# Side-chain substitutions in a minibinder against Programmed cell death protein 6-like

Target, Programmed cell death protein 6-like: MANQAPPVDDNFLMKVFQQVDKDRSNAINSTELQACLSNGTWEPFNAETVKLMVTMFDRSHKGQLNYDEFKQLWKYIEDWRQCFQSFDKDKSGYINKEELKMALTTFGYQLTDSFYDLLFSKFIKGGQSRIYFDDFIQICVSLQTITAAFRHHDTDSDGVITIKYEDFLKLVFSMR

Starting binder: MSSIEEIGEVYFTFKGKKFELQVYLNEKTKILYLLLINLDDDEPVSDEDLKELIKIIREEYSKEYPDLNFVFLIIQ

Co-folded model of the target and the binder:
């Protein structure tokens, strides 16, 4: 059985958890997490990304995380943070189109410039084409989820699928 | 031995509100965690004032830790 809970710093993480859990319910919801986390511009993480992350680790499906689930989420965030920081060479707190292209290419995605133009059109903040850390997580997780769903239907692994309309609807709605 | 160590704790007032700043260092990942806690329960500071405070703290800690990445955790 794989051990997915490597040693974490319980002292630090318990202090963070207790500070975020102001009502002492021993659980934190996406609103409490969002208020705590910043994306490098001193703004909270976008709410969609926080909700996505809570949903990934919320085993009880109550829209909140207990401490063990929070520790797993923290490990996940920190692994992505180190990945993001390796591409953010000037420590600006965001990555540009070329850095995003390098990151996704490193992950094995062979995508065209028109696809990257689409991604940047969705994640423009303040009139600039900038991808902040929370946007980066959202992009990477969304790509992984969609790719897994596509691979399920790509039985000959040629990068092309034929899919019935209802099966396409099921695929899209199952990724929510 | 913990990989994340507390290396400082500072209490101060900013624009009439009391704050605690707890500073933790992870030497393996070269991250300085700055846990900024608003100690006044009645109202959080505005986003504009918070951005100003974070900028001040970043400037001070960048002098001592120029090679570290800073992560702010905000508790209001």

Nothing here is measured in a lab: every structure and every effect is a computer prediction.

## 1. Y24R and V71F

For the Y24R and V71F variant, predicted affinity falls far below that of the starting design. Originally, binder Tyr24 in strand 2 rests on target Phe12, and binder Val71 in strand 4 meets target Arg81. The variant cannot be placed reliably on the target, so its contacts are unknown. A charge beside a nonpolar ring, or extra bulk at position 71, could be responsible. The starting sequence remains the working design.

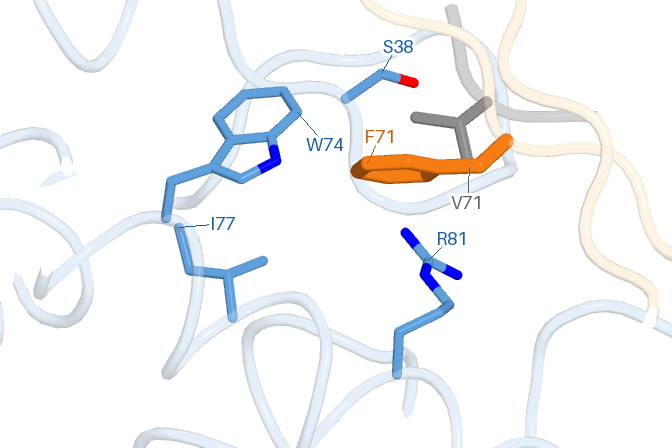
Binder substitution V71F, with the old side chain in gray, the new one in orange, and target Ser38, Trp74, Ile77 and Arg81 in blue. The close-ups each come from a single predicted structure, whose polar contacts are dashed; the text goes by what most predictions agree on, which may be fewer bonds.

## 2. I31T and R58H

Upon I31T and R58H, the complex is predicted to form more readily. Binder Ile31 in strand 3 only grazes target Glu78, Arg81 and Gln85, and threonine makes no lasting contact. In helix 1, binder His58 lies against target Trp42, as arginine did. Hydrogen bonds appear between binder Asn69 and target Gln85, and between the backbone of binder Phe72 and target Ser38. Threonine may suit its polar surroundings, or histidine's ring may suit tryptophan. Both substitutions enter the working design.

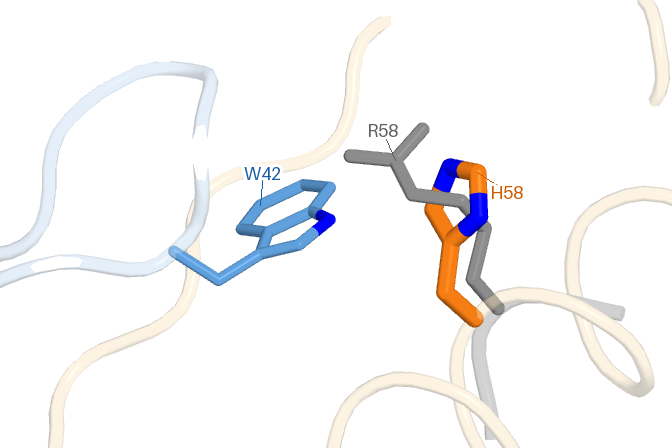
Binder substitution R58H beside target Trp42.

## 3. I54A and L73F

The change is I54A with L73F, and the modelled hold on the target is looser. Binder Ala54 in helix 1 still touches target Trp42. In strand 4, binder Phe73 meets the same target residues as leucine: Phe12, Val16, Cys36 and Trp74. The unchanged partners leave the loss unexplained, though alanine offers less surface and a rigid ring may fit less well. Neither is kept.

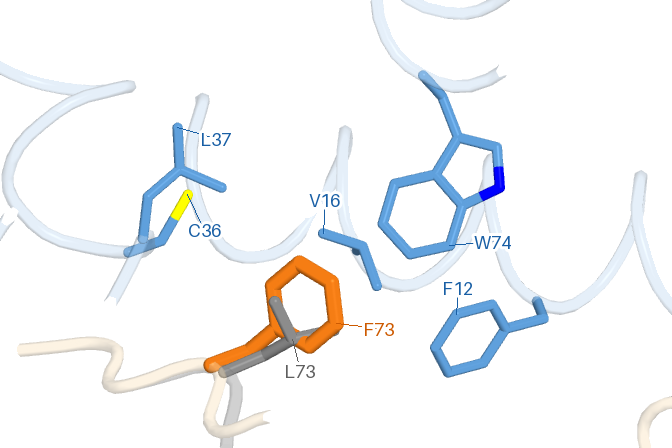
Binder substitution L73F among target Phe12, Val16, Cys36, Leu37 and Trp74.

## 4. L73I and I75L

The binder bearing L73I and I75L is expected to engage the target less tightly than the working design. Binder Ile73 retains leucine's partners, while Leu75 keeps target Gln19 and Val20 but loses Cys36. Between them, binder Ile74 loses its backbone hydrogen bond to target Cys36. Leucine and isoleucine differ only in branching, which suggests that shape helps seat strand 4. The pair is dropped.

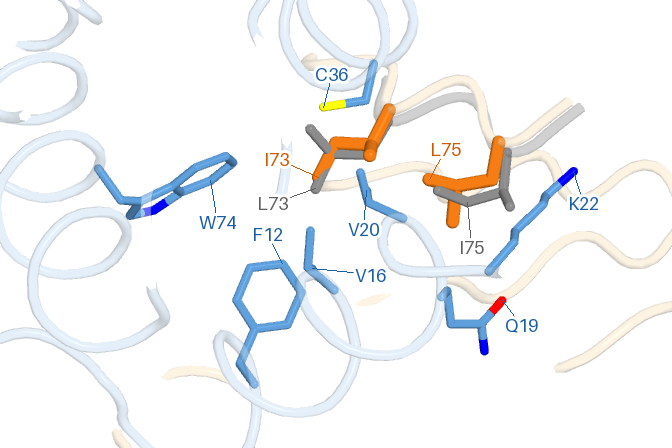
Binder substitutions L73I and I75L with target Phe12, Val16, Gln19, Val20, Cys36 and Trp74.

## 5. D47Q and N69Y

For the D47Q and N69Y variant, computed affinity rises. Binder Asp47 in helix 1 has no stable partner, whereas the longer, neutral glutamine hydrogen-bonds to the backbone of target Trp42 and leans on target Pro44. In strand 4, binder Tyr69 gives up asparagine's hydrogen bond to target Gln85 but lies against both Gln85 and Lys91. Greater reach at either site may explain the gain, and both substitutions are carried forward.

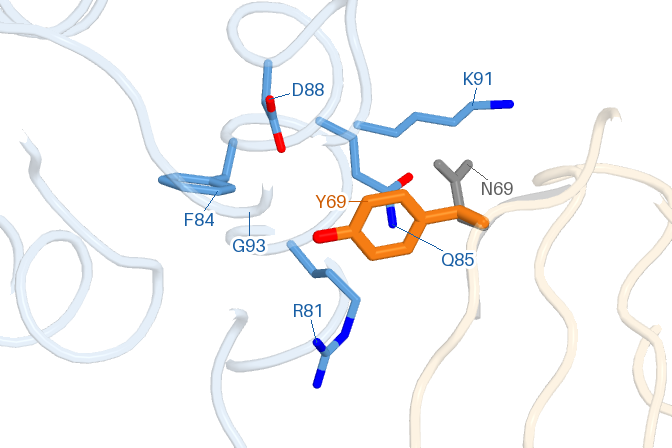
Binder substitution N69Y near target Arg81, Phe84, Gln85, Asp88 and Lys91.

## 6. Q47N and I75L

With Q47N and I75L, the modelled complex forms less readily. Binder Asn47, one carbon shorter than glutamine, no longer reaches target Trp42 or Pro44. Binder Leu75 keeps target Gln19 but loses Val20 and Cys36. New contacts from binder Leu35 to target Phe12, and from binder Tyr69 to the backbone of target Gln85, apparently cannot compensate. The working design stands.

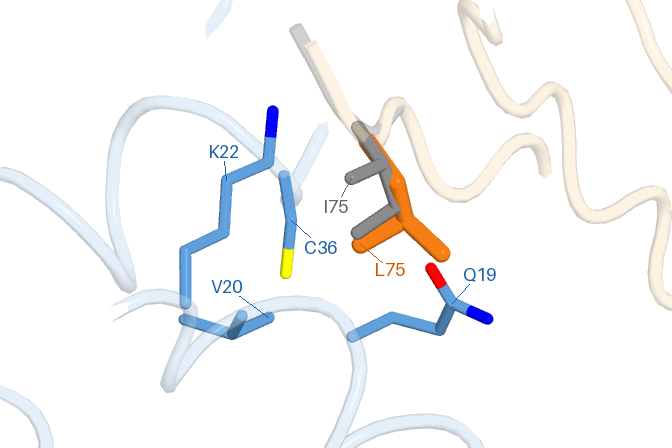
Binder substitution I75L with target Gln19, Val20, Lys22 and Cys36.

## 7. K51P and F72L

Introducing K51P and F72L makes the predicted hold much looser. Binder Lys51 touches target Trp42 and forms a salt bridge with target Glu43. Proline does neither and, lacking a backbone NH, may also distort helix 1. Binder Leu72 still meets target Trp42 but lacks phenylalanine's backbone hydrogen bond to target Ser38. Binder Leu34 and Phe70 now touch that tryptophan too, suggesting local repacking. Both substitutions are discarded.

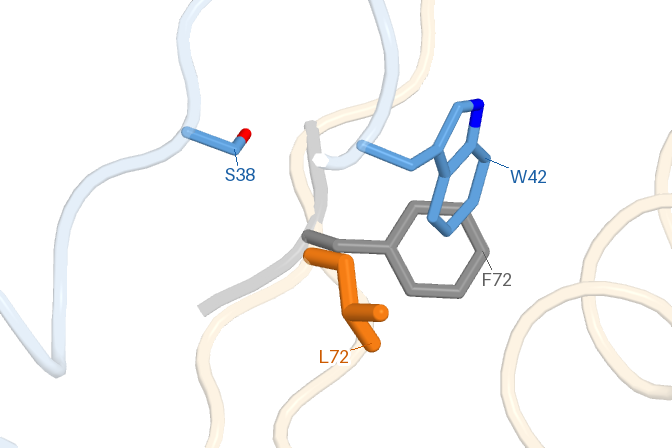
Binder substitution F72L beside target Ser38 and Trp42.

## 8. I54E and Y69R

The binder carrying I54E and Y69R is predicted to engage far less tightly. Binder Glu54 keeps isoleucine's contact with target Trp42, adding a hydrogen bond to its backbone and contact with target Thr41. Binder Arg69 retains target Gln85 but loses Lys91, perhaps through charge repulsion. Binder Thr29 also stops touching target Gln82, and binder Tyr33 no longer nestles against target Trp74 and Glu78. These losses may outweigh the gains, and the pair is set aside.

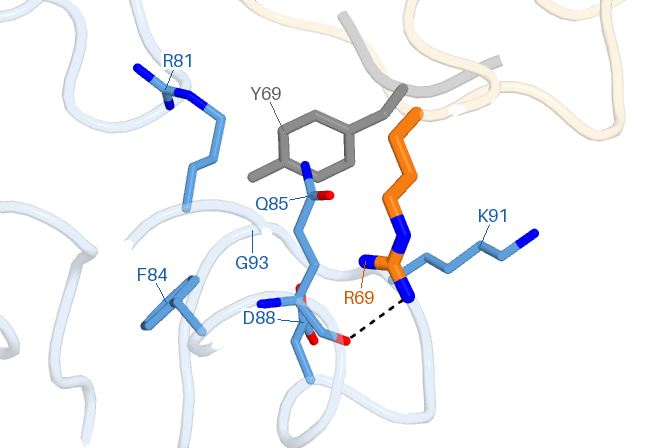
Binder substitution Y69R near target Arg81, Gln85, Asp88 and Lys91.

## 9. Y24E, L35D and Y69H

For the Y24E, L35D and Y69H variant, expected affinity falls steeply. In the working design, binder Tyr24 meets target Phe12, binder Leu35 in strand 3 brushes target Val16, and binder Tyr69 spans target Gln85 and Lys91. No dependable arrangement emerges for the variant. Two acidic side chains facing a nonpolar patch are a plausible cause, though histidine may contribute. None is retained.

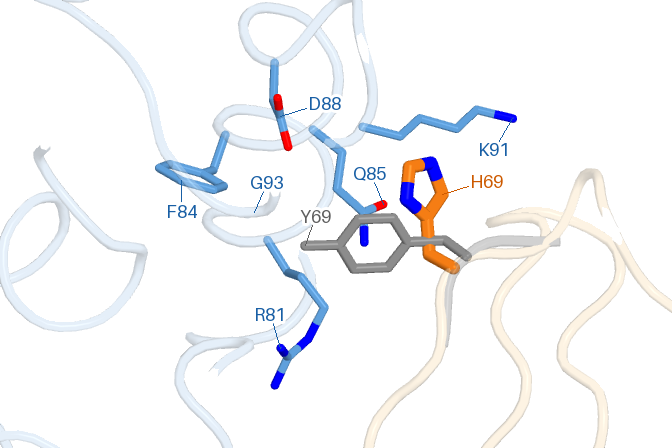
Binder substitution Y69H near target Arg81, Gln85, Asp88 and Lys91.

## 10. K18S, Q47K and Y69N

Upon K18S, Q47K and Y69N, the complex is computed to form less readily. Binder position 18 in strand 2 has no lasting target contact either way. Binder Lys47 loses target Trp42 and Pro44 and merely skims Glu43. Binder Asn69 regains its hydrogen bond to target Gln85 but loses Lys91. Undoing the contacts gained in variant 5 probably explains the decline, and the working design is unchanged.

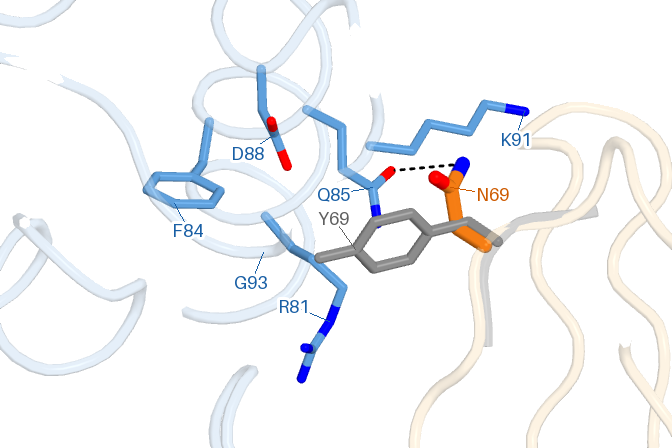
Binder substitution Y69N near target Arg81, Gln85, Asp88 and Lys91.

## 11. Y24D and I74V

The change is Y24D with I74V, and the predicted hold loosens. Binder Asp24 still touches target Phe12, adding target Val8 and a hydrogen bond to the backbone of target Asp9. Binder Glu20 gains a salt bridge with target Lys15. Binder Val74 preserves the backbone bond to target Cys36, but binder Leu73 loses contact with that cysteine. The new polar contacts may be a poor trade for nonpolar packing. Neither substitution is kept.

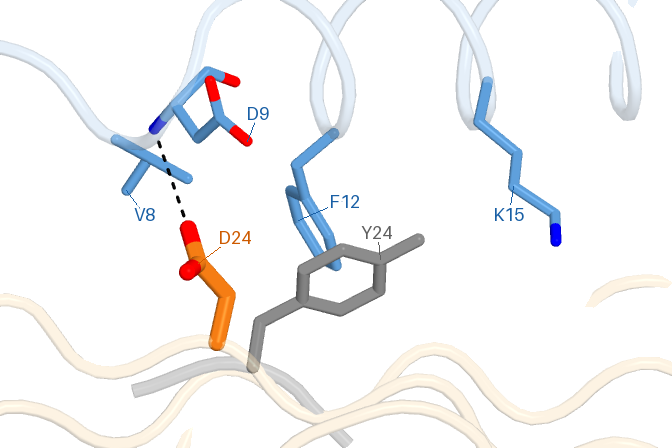
Binder substitution Y24D with target Val8, Asp9, Phe12 and Lys15.

## 12. K51R and L73W

The binder bearing K51R and L73W is modelled as engaging less tightly. Binder Arg51 preserves the salt bridge with target Glu43 but leaves target Trp42. Binder Trp73 keeps target Cys36 and Trp74, loses Phe12, and reaches target Val16, Leu33, Leu37 and Phe70. More neighbours need not mean a better fit, and the large ring may crowd this site. The variant is dropped.

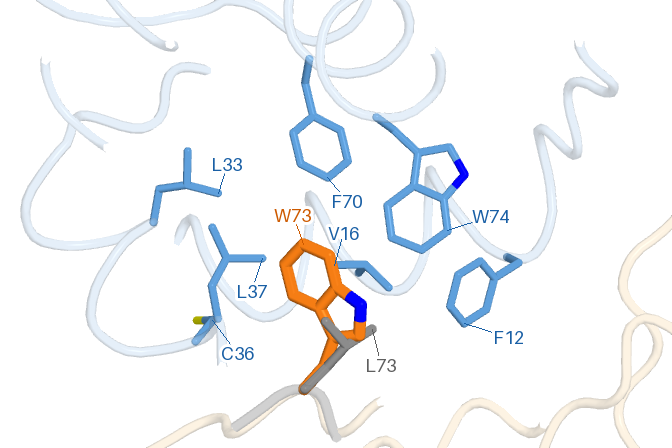
Binder substitution L73W among target Phe12, Val16, Leu33, Cys36, Leu37, Phe70 and Trp74.

## 13. Y24R, I37V and Q47V

For the Y24R, I37V and Q47V variant, predicted affinity drops sharply. Binder Arg24 still meets target Phe12, and binder Val37 in strand 3 still meets target Gln19. Binder Val47 loses target Trp42 and Pro44, and binder Leu73 loses target Cys36, although binder Tyr69 gains hydrogen bonds to the target backbone. Valine's short reach at 47 and the charge at 24 are both plausible causes. The working design stays.

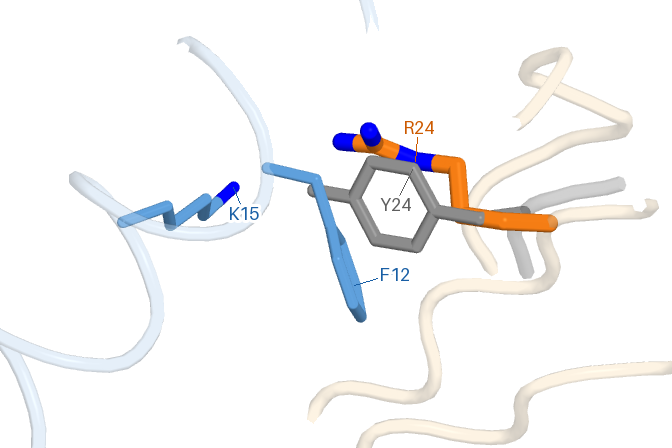
Binder substitution Y24R beside target Phe12 and Lys15.

## 14. I74A and Q76Y

After I74A and Q76Y, the complex is expected to form far less readily. Binder Ala74 loses the backbone hydrogen bond to target Cys36 and only grazes it and target Ala35. At the binder's tail, Tyr76 keeps glutamine's backbone bond to target Lys22. Since isoleucine and valine both favor strands and can support the Cys36 bond, branching at 74 may hold the backbone in place. Neither substitution is adopted.

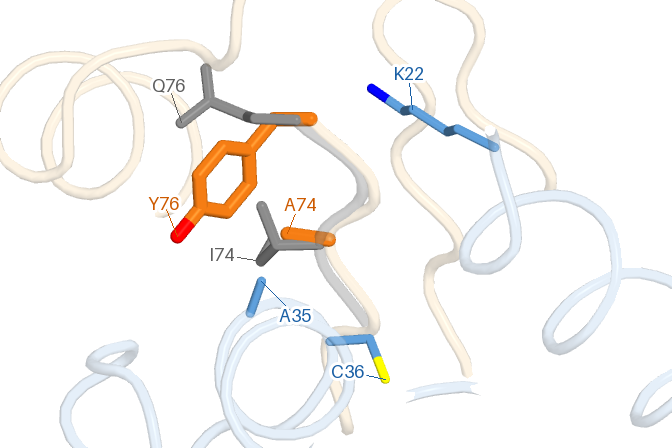
Binder substitutions I74A and Q76Y with target Lys22, Ala35 and Cys36.

## 15. M1P and L73A

Introducing M1P and L73A leaves the computed hold much looser. Binder Met1 has no regular partner, and proline just brushes target Pro7. Binder Ala73 loses target Phe12 and Trp74 and scarcely reaches Cys36. Binder Ile4 also leaves target Phe12, and binder Ile74 loses its backbone bond. Alanine probably leaves a hydrophobic site underfilled, unsettling neighbouring contacts. Both are discarded.

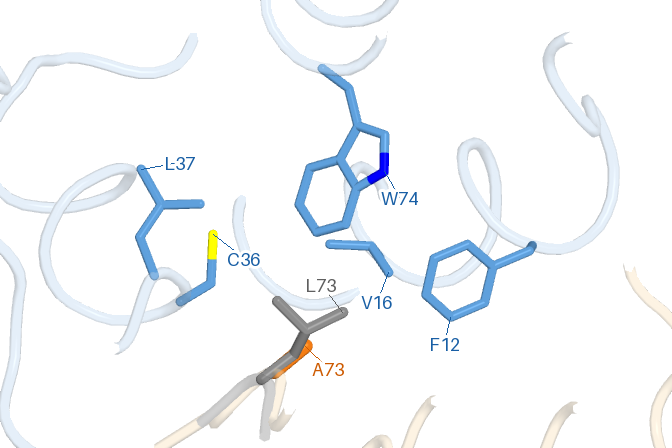
Binder substitution L73A among target Phe12, Val16, Cys36, Leu37 and Trp74.

## 16. D40E, P44K and I54Q

The binder bearing D40E, P44K and I54Q is predicted to engage more tightly than the working design. Binder loop positions 40 and 44 have no persistent target contact before or after. Binder Gln54 still lies against target Trp42 and adds hydrogen bonds to its backbone and to target Ser38. Meanwhile, binder Phe72 loses its bond to that serine, and binder Lys51 loses packing against target Glu43 while keeping the salt bridge. Glutamine's neutral amide may suit this polar edge, though the loop substitutions could also contribute. All three are kept.

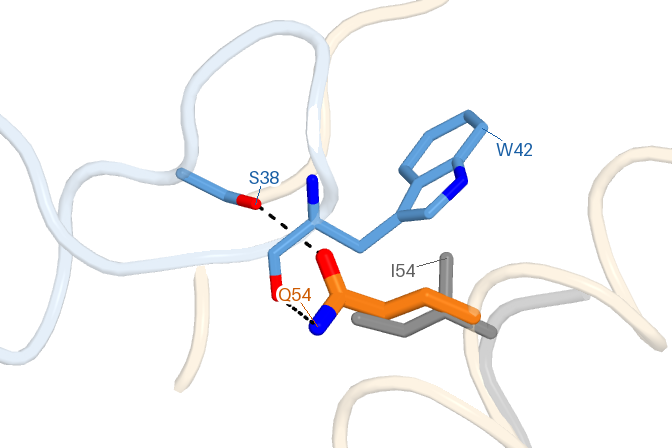
Binder substitution I54Q beside target Ser38 and Trp42.

## What the target wants from a binder

The best design combines I31T, D40E, P44K, D47Q, I54Q, R58H and N69Y. Its interface is confidently modelled, and its predicted binding is far better than that of the starting design.

Final binder: MSSIEEIGEVYFTFKGKKFELQVYLNEKTKTLYLLLINLEDDEKVSQEDLKELQKIIHEEYSKEYPDLYFVFLIIQ

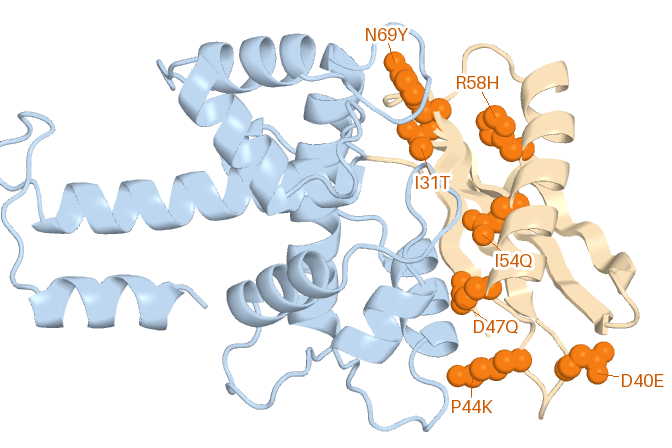
The whole final complex, with the target in pale blue, the binder in pale orange, and side chains that differ from the start as orange spheres.

Every variant combines substitutions, so preferences at single positions are inferences. In strand 4, the predictions favor a medium-sized hydrophobic Leu73 against target Cys36 and Trp74, a branched Ile74 whose backbone bonds to target Cys36, and Ile75 against target Gln19. They also favor aromatic binder residues: Tyr24 on target Phe12, Tyr69 across target Gln85 and Lys91, and Phe72 on target Trp42. Around that tryptophan, helix 1 fares best with neutral glutamines at 47 and 54, His58, and Lys51 paired with target Glu43. Binder Ile4, Glu6 and Tyr33 also contact the target, but no variant tests them.

The predictions disfavor shrinking, enlarging or rebranching binder Leu73, along with alanine at 74, leucine at 75, charge at 24, shorter side chains at 47 and proline at 51. Added contacts alone are a poor guide, since several variants gain them while losing predicted affinity.